# Mutational analysis of a nanobody against a Bradyrhizobium excisionase-family protein

The target is an excisionase-family DNA binding domain-containing protein from Bradyrhizobium.

Target sequence: MADNDNNKQRRLVEFKDGCRYGKFGKTKAYELIAQERIRAYKMGGKTLIDLDSIDEYHASLPRVESRAML

Starting nanobody, numbered sequentially along the chain: QVQLQESGGGLVQAGDSLRLSCAASGRTRSINNMGWFRQAPGKEREFVAGIRLLRGTTHYADFVKGRFTISRDNVKNTVYLQMNSLKPEDTAVYYCAASRSAFNLDSEKRVSYWGQGTQVTVSS

Predicted complex (target, then binder):
Amino acid sequence: MADNDNNKQRRLVEFKDGCRYGKFGKTKAYELIAQERIRAYKMGGKTLIDLDSIDEYHASLPRVESRAML
Amino acid sequence: QVQLQESGGGLVQAGDSLRLSCAASGRTRSINNMGWFRQAPGKEREFVAGIRLLRGTTHYADFVKGRFTISRDNVKNTVYLQMNSLKPEDTAVYYCAASRSAFNLDSEKRVSYWGQGTQVTVSS
Repeated sequence: MADNDNNKQRRLVEFKDGCRYGKFGKTKAYELIAQERIRAYKMGGKTLIDLDSIDEYHASLPRVESRAML
Repeated sequence: QVQLQESGGGLVQAGDSLRLSCAASGRTRSINNMGWFRQAPGKEREFVAGIRLLRGTTHYADFVKGRFTISRDNVKNTVYLQMNSLKPEDTAVYYCAASRSAFNLDSEKRVSYWGQGTQVTVSS
């Protein structure tokens, strides 16, 4: 466990770890980044993803409905 | 898909306070940020204040200087702008804005939905 305390700064992980945390593949991750639905940053050629933004994305997901919509 | 309804505008005297409200309805689950912009006569619309809805984190334009406070009530899907120590230069149409972007709402480029605006007039 490299860092248990992140109240002082962003929770940034490498792209692959962000995909694992977010339960989405690379193609979906790039789509979410392009749409600004998750926050991503460049660091020395690497793409880092803010885990808080993934939590925000998950919070926006629709619930599975008991009936079809429309 | 998302409708924003402002209320609370009006005519007040310099030094007075006023509270604006903005109620969101429709498909609000995808809205990450809400906030306020304003447009004075003959000027471009400018950012005033924003709030990230999930965590409640706030951010303000420099001209606010602690006079305005944005807040939220997630149960009502409503954000508020408490405006204190109003000056004549605060006279403007105030617009509620909502954003699907995960980045802070601080420019019109990130606005997904606009309200119709509410007039605030501050007389000297």

All structures and effects on binding described here are computed estimates, presumably reasonable but not measured.

## 1. R52K

In the starting design, which is the first template, R52 of the binder's CDR2 forms a salt bridge with target E56 and lies near the positive target R39. The predicted effect of R52K on binding is neutral, and the template is kept. Lysine remains close to R39 but loses the salt bridge, which suggests that this pairing contributes little.

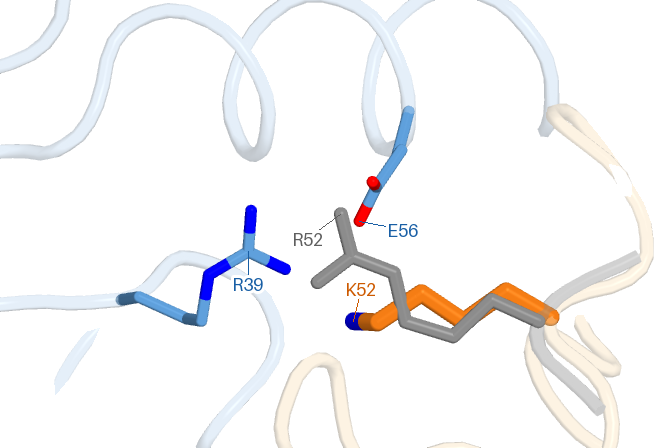
R52K beside target R39 and E56, with the old side chain in gray, the new one in orange and target residues in blue. Dashes in these pictures mark polar contacts in a single prediction; only those that persist from model to model count as bonds in the text.

## 2. R55K and S101R

R55 in CDR2 rests against target D52 and forms salt bridges with D52, D55 and E56, near the like charge of target R11. S101 in CDR3 hydrogen-bonds to target E36. Under the R55K and S101R variant, interaction with the target is predicted to be disfavoured, so neither mutation is retained.

K55 bridges only to D52, while R101 lies against E36 and pairs with its charge. Elsewhere, binder F103 loses contact with target Y41, and binder R29 approaches the positive target R63. Either mutation could be responsible.

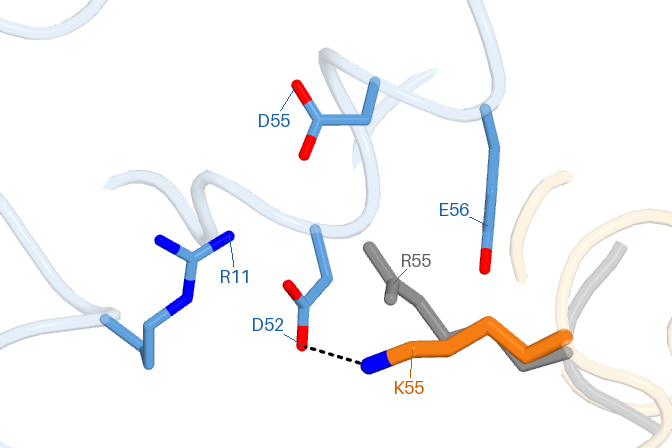
R55K with target R11, D52, D55 and E56.

## 3. A102K

A102 in CDR3 sits against target R37 and I38, and makes backbone hydrogen bonds with E36 and R39. The predicted outcome of A102K is a large loss of binding, and the template stands. The variant cannot be placed reliably on the target. With the backbone held so close, there is probably no room for a long side chain.

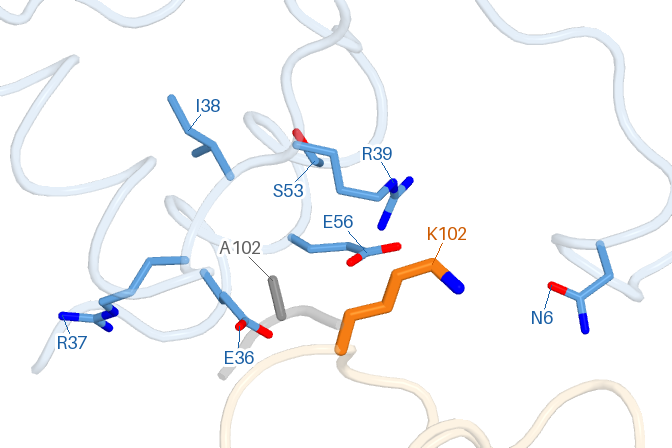
A102K with target E36, R37, I38 and R39.

## 4. R55S

This variant shortens binder R55, the partner of target D52, D55 and E56. Once R55S is made, the binder is expected to grip the target about as tightly as the template does, and the mutation is not adopted.

Serine only grazes E56. Binder R52 also loses its bridge to E56, while binder S101 settles against target E36. The arginine's salt bridges thus seem dispensable, perhaps because the cost of shedding water and the repulsion from target R11 offset them.

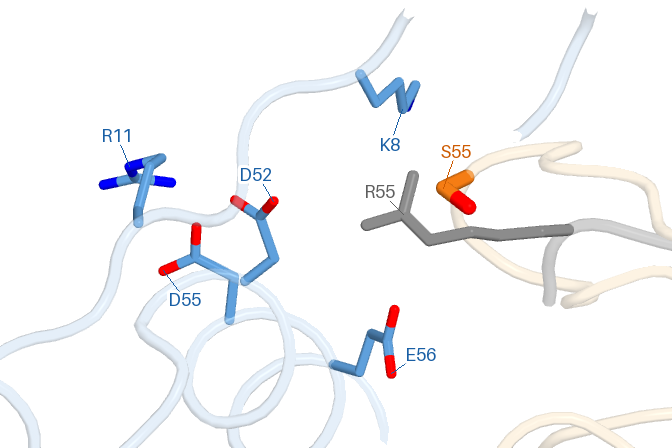
R55S with target R11, D52, D55 and E56.

## 5. A102Y

A102Y puts an aromatic ring where the binder's methyl group meets target R37 and I38. Its predicted effect, judged against the template, is a large reduction in binding, and alanine stays. No dependable binding arrangement emerges. Since an uncharged ring fares as poorly as lysine, bulk is a likelier cause than charge.

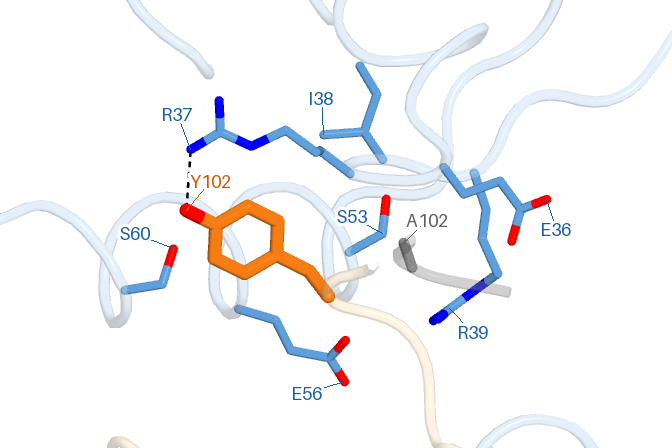
A102Y with target E36, R37, I38 and R39.

## 6. F103L

F103 in CDR3 lies against target E36, R39 and Y41. Under the F103L variant, the interaction is predicted to be disfavoured, and the template is unchanged. The position of the binder becomes uncertain, so its new contacts are unknown. Leucine is hydrophobic but lacks a broad, flat face, which may be needed to cover R39 and reach Y41.

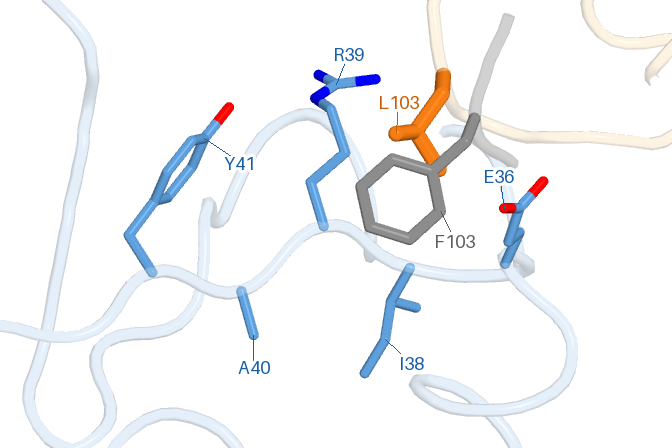
F103L with target E36, R39 and Y41.

## 7. A102D

A102D places a short acidic side chain where the binder's backbone bonds to target E36 and R39. The computed outcome is a large loss of binding, and the mutation is discarded. Again the complex cannot be modelled with confidence. Even aspartate is larger than alanine, and burying its charge in a tight space would probably add to the penalty.

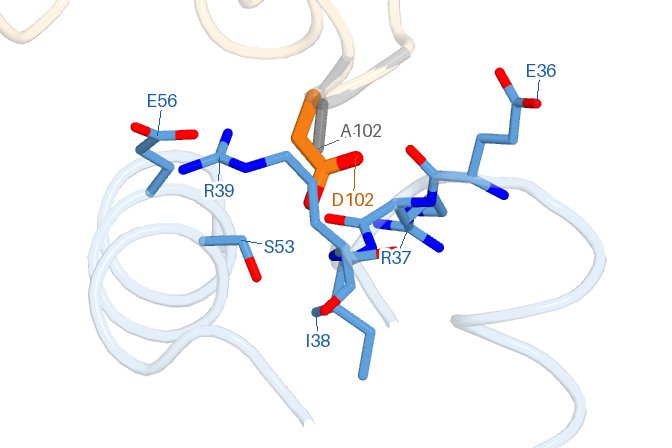
A102D, laid onto the template's pose, with target E36, R37, I38 and R39.

## 8. R110K

R110 in CDR3 forms a salt bridge with target E36. With R110K, the binder is expected to hold the target about as tightly as before, and the template is kept. Lysine preserves the bridge, so either positive side chain appears to serve here.

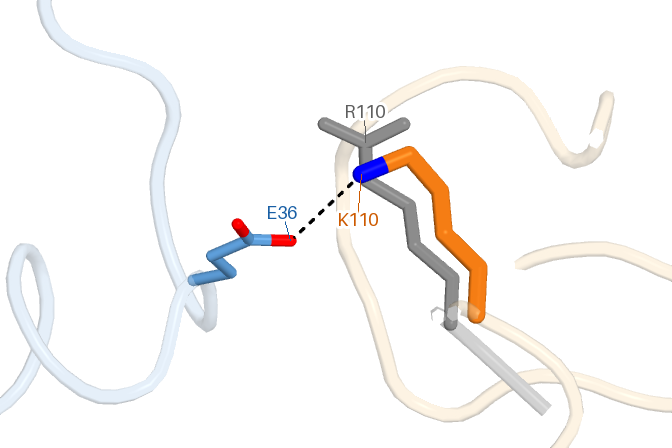
R110K with target E36.

## 9. S30G

S30 in CDR1 makes only glancing contact with target S60. The predicted effect of S30G on binding is an improvement, and this variant becomes the template. Glycine touches S60 just as lightly, so the contacts do not explain the gain. Its greater backbone freedom may let the loop settle more comfortably.

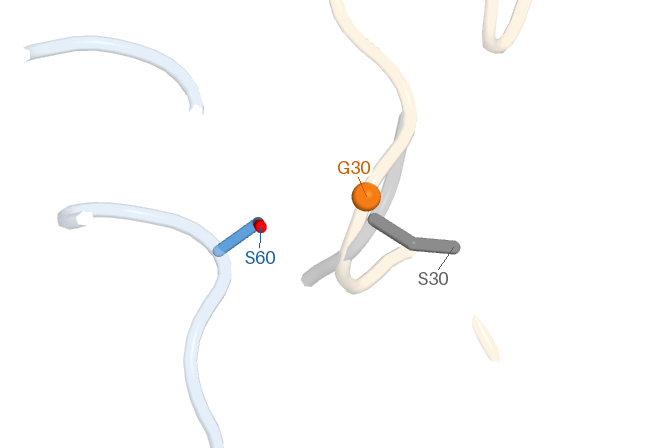
S30G with target S60.

## 10. F103Y

F103Y adds a hydroxyl to the binder ring that covers target E36, R39 and Y41. Under this variant, interaction with the target is predicted to be favoured, and F103Y joins S30G in the template.

Tyrosine keeps the ring's contacts and gains a hydrogen bond to the backbone of target A40. The benefit probably comes from anchoring the ring to the target's strand without sacrificing any packing.

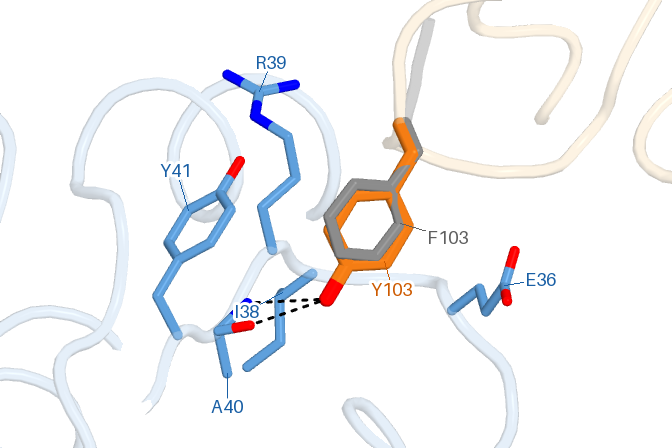
F103Y with target E36, R39, A40 and Y41.

## 11. L54I and S101Q

In the current template, L54 of CDR2 rests on a target helix at D55, E56 and A59, and binder S101 hydrogen-bonds to target E36. The predicted outcome of L54I with S101Q is a large loss of binding, and neither is carried forward.

Q101 keeps the hydrogen bond and adds packing against E36. I54 still touches E56 and A59 but leaves target D55, which also loses its salt bridge with binder R55. Isoleucine branches nearer the backbone and may fit the helix less well, but the mutations are not separated, and these modest changes hardly account for so large a drop.

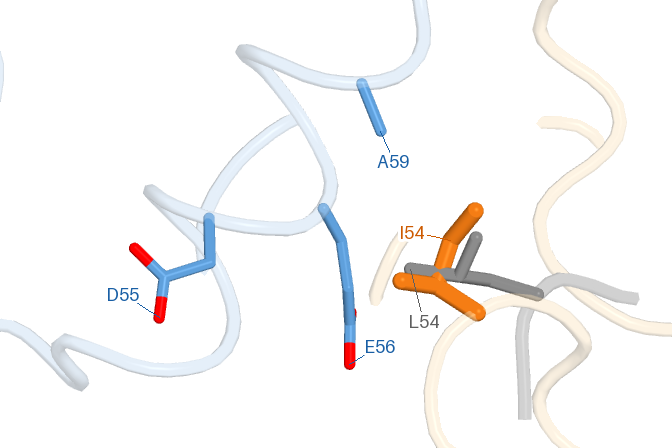
L54I with target D55, E56 and A59.

## 12. R52E

Binder R52 now lies against target R39 despite their shared positive charge. Once R52E reverses that charge, the binder is expected to grip more loosely than the template does, so arginine stays.

Glutamate forms no salt bridge with R39 and instead sits against the negative target E56. Given that lysine is tolerated here, repulsion from the acidic helix is a plausible cause.

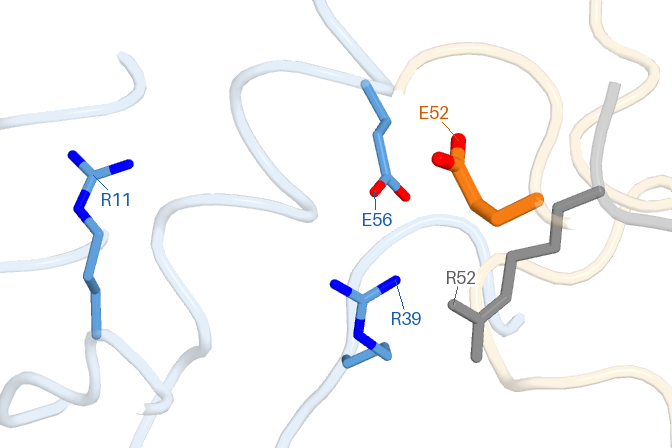
R52E with target R11, R39 and E56.

## 13. N32I and S101Y

N32 in CDR1 just brushes target E56, while binder S101 hydrogen-bonds to target E36. The predicted effect of N32I with S101Y is an improvement in binding, and both enter the template.

I32 now packs against E56, and Y101 trades the hydrogen bond for packing against E36. Binder R29 no longer touches target P62, and binder R55 loses its packing on target D52. The new side chains may gain by covering the nonpolar stems of the glutamates, although neither can be credited alone.

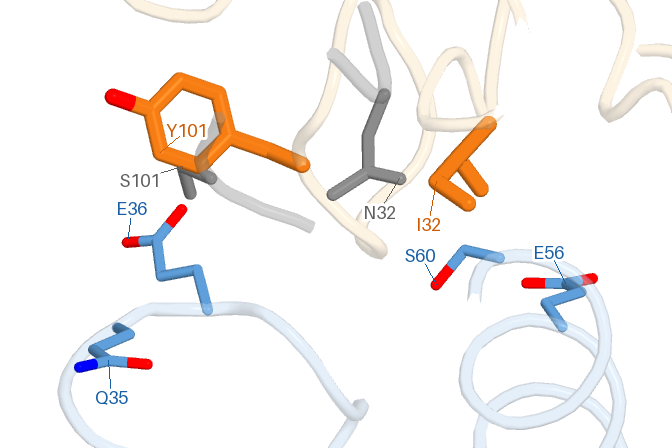
S101Y and N32I with target Q35, E36, E56 and S60.

## 14. R52A and A102L

Binder R52 contacts target R39 and, in this template, bridges to E56; binder A102 remains tucked against target R37 and I38. Under the R52A and A102L variant, the interaction is predicted to be strongly disfavoured, and both are dropped.

No trustworthy placement of the binder is found. A102L is the likelier cause, since the other enlargements at 102 behave the same way, but removing the arginine may contribute.

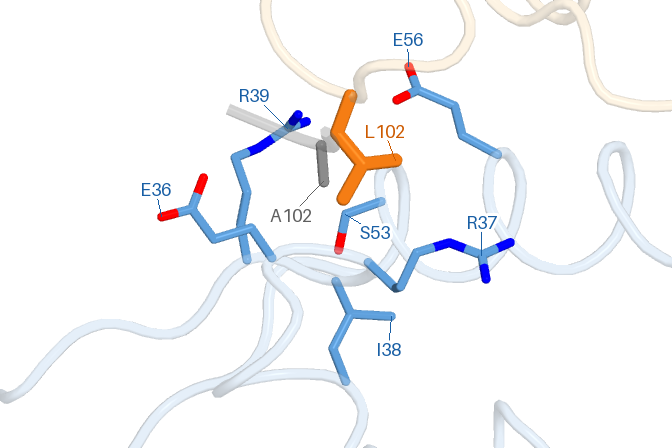
A102L with target E36, R37, I38 and R39.

## 15. Y101K

Binder Y101 lies against target E36. The predicted outcome of Y101K is no real change in binding, and tyrosine is retained.

Lysine also packs against E36 and adds a hydrogen bond to the backbone of target Q35. Elsewhere, binder T57 touches target D3, binder T58 forms a backbone hydrogen bond with it, and binder R55 nears the positive target K8. These changes bring no net benefit, and an aromatic ring appears unnecessary at 101.

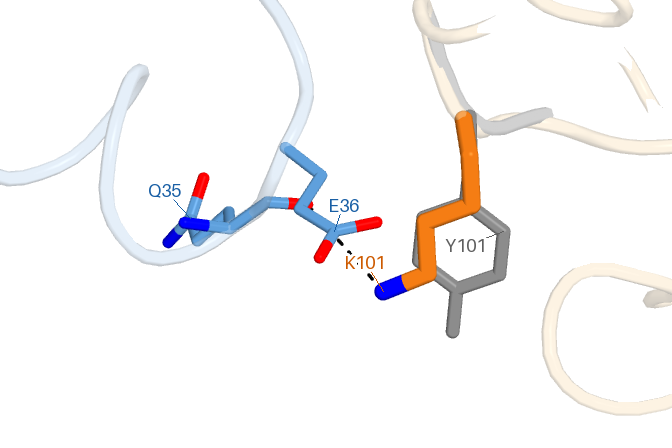
Y101K with target Q35 and E36.

## 16. L54R

Binder L54 sits against target D55 and E56. Once L54R is made, the modelled grip is looser than the template's, and leucine stays.

Arginine touches E56 but forms no salt bridge with either acid, and target D55 loses its contacts with both position 54 and binder R55. The same losses accompany L54I, suggesting that leucine's shape helps seat CDR2 and matters more here than opposite charge.

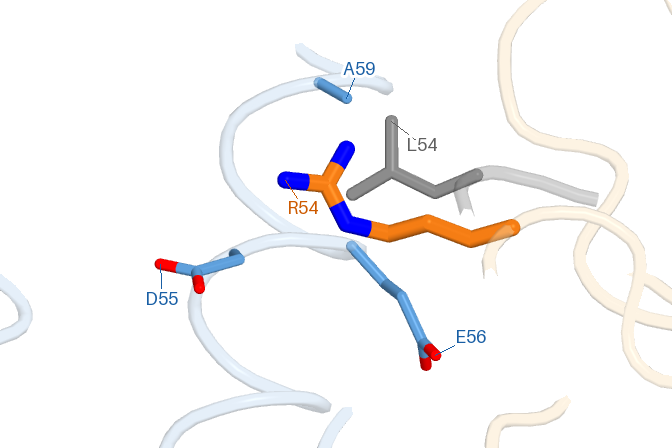
L54R with target D55, E56 and A59.

## 17. Y101N and Y103H

Binder Y101 rests on target E36, while binder Y103 covers E36, R39 and Y41 and bonds to the backbone of A40. The predicted effect of Y101N with Y103H is a reduction in binding, and the template is kept.

N101 touches and hydrogen-bonds to E36. H103 still meets E36 and R39 but reaches neither Y41 nor A40, and binder R110 loses its bridge to E36. The smaller ring is a plausible cause, though Y101N may share the responsibility.

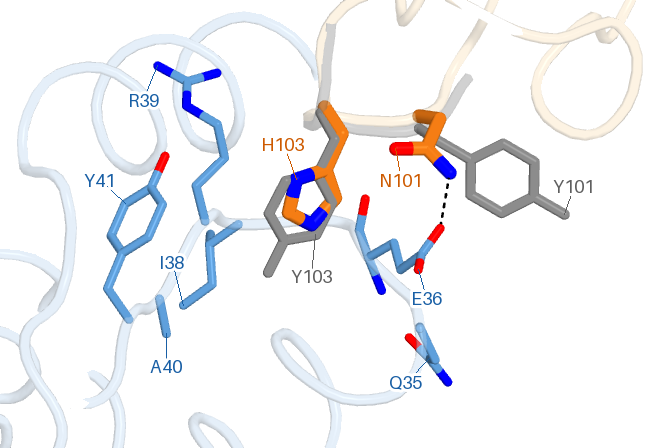
Y103H and Y101N with target E36, R39, A40 and Y41.

## The final design and what the target favours

The best design is variant 13, which carries S30G, N32I, S101Y and F103Y. It is predicted to bind far better than the starting design, with moderate confidence in the modelled interface.

Final sequence: QVQLQESGGGLVQAGDSLRLSCAASGRTRGIINMGWFRQAPGKEREFVAGIRLLRGTTHYADFVKGRFTISRDNVKNTVYLQMNSLKPEDTAVYYCAASRYAYNLDSEKRVSYWGQGTQVTVSS

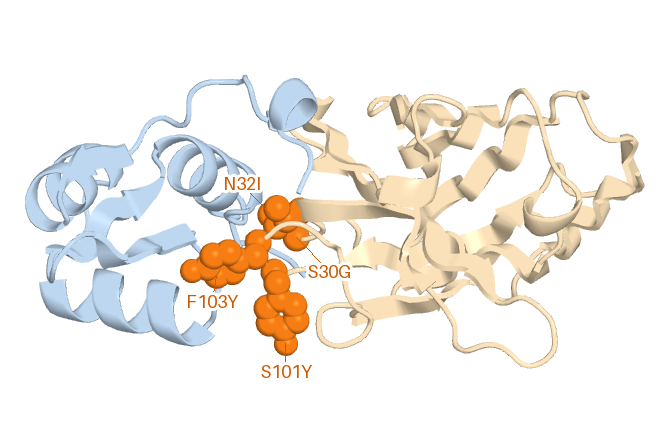
The final complex, with the target in pale blue, the binder in pale orange and side chains that differ from the start as orange spheres.

The predictions favour an interface centred on CDR3, lying along target residues E36 to Y41. Binder position 102 needs to stay small: alanine allows backbone bonding to E36 and R39, and every larger replacement tried is heavily penalised. Position 103 favours tyrosine, which covers R39 and Y41 while bonding to the A40 backbone. Around target E36, tyrosine or lysine serves at binder position 101, and arginine or lysine at 110.

Against the target's acidic helix, shape appears to count for more than added positive charge. The predictions favour leucine at binder position 54, along with glycine at 30 and isoleucine at 32, the last tested only together with S101Y. Position 52 accepts arginine or lysine, and the salt bridges of binder R55 can be given up at little predicted cost. The changes to avoid are added bulk at 102, a smaller or non-aromatic side chain at 103, negative charge at 52, and arginine or possibly isoleucine at 54.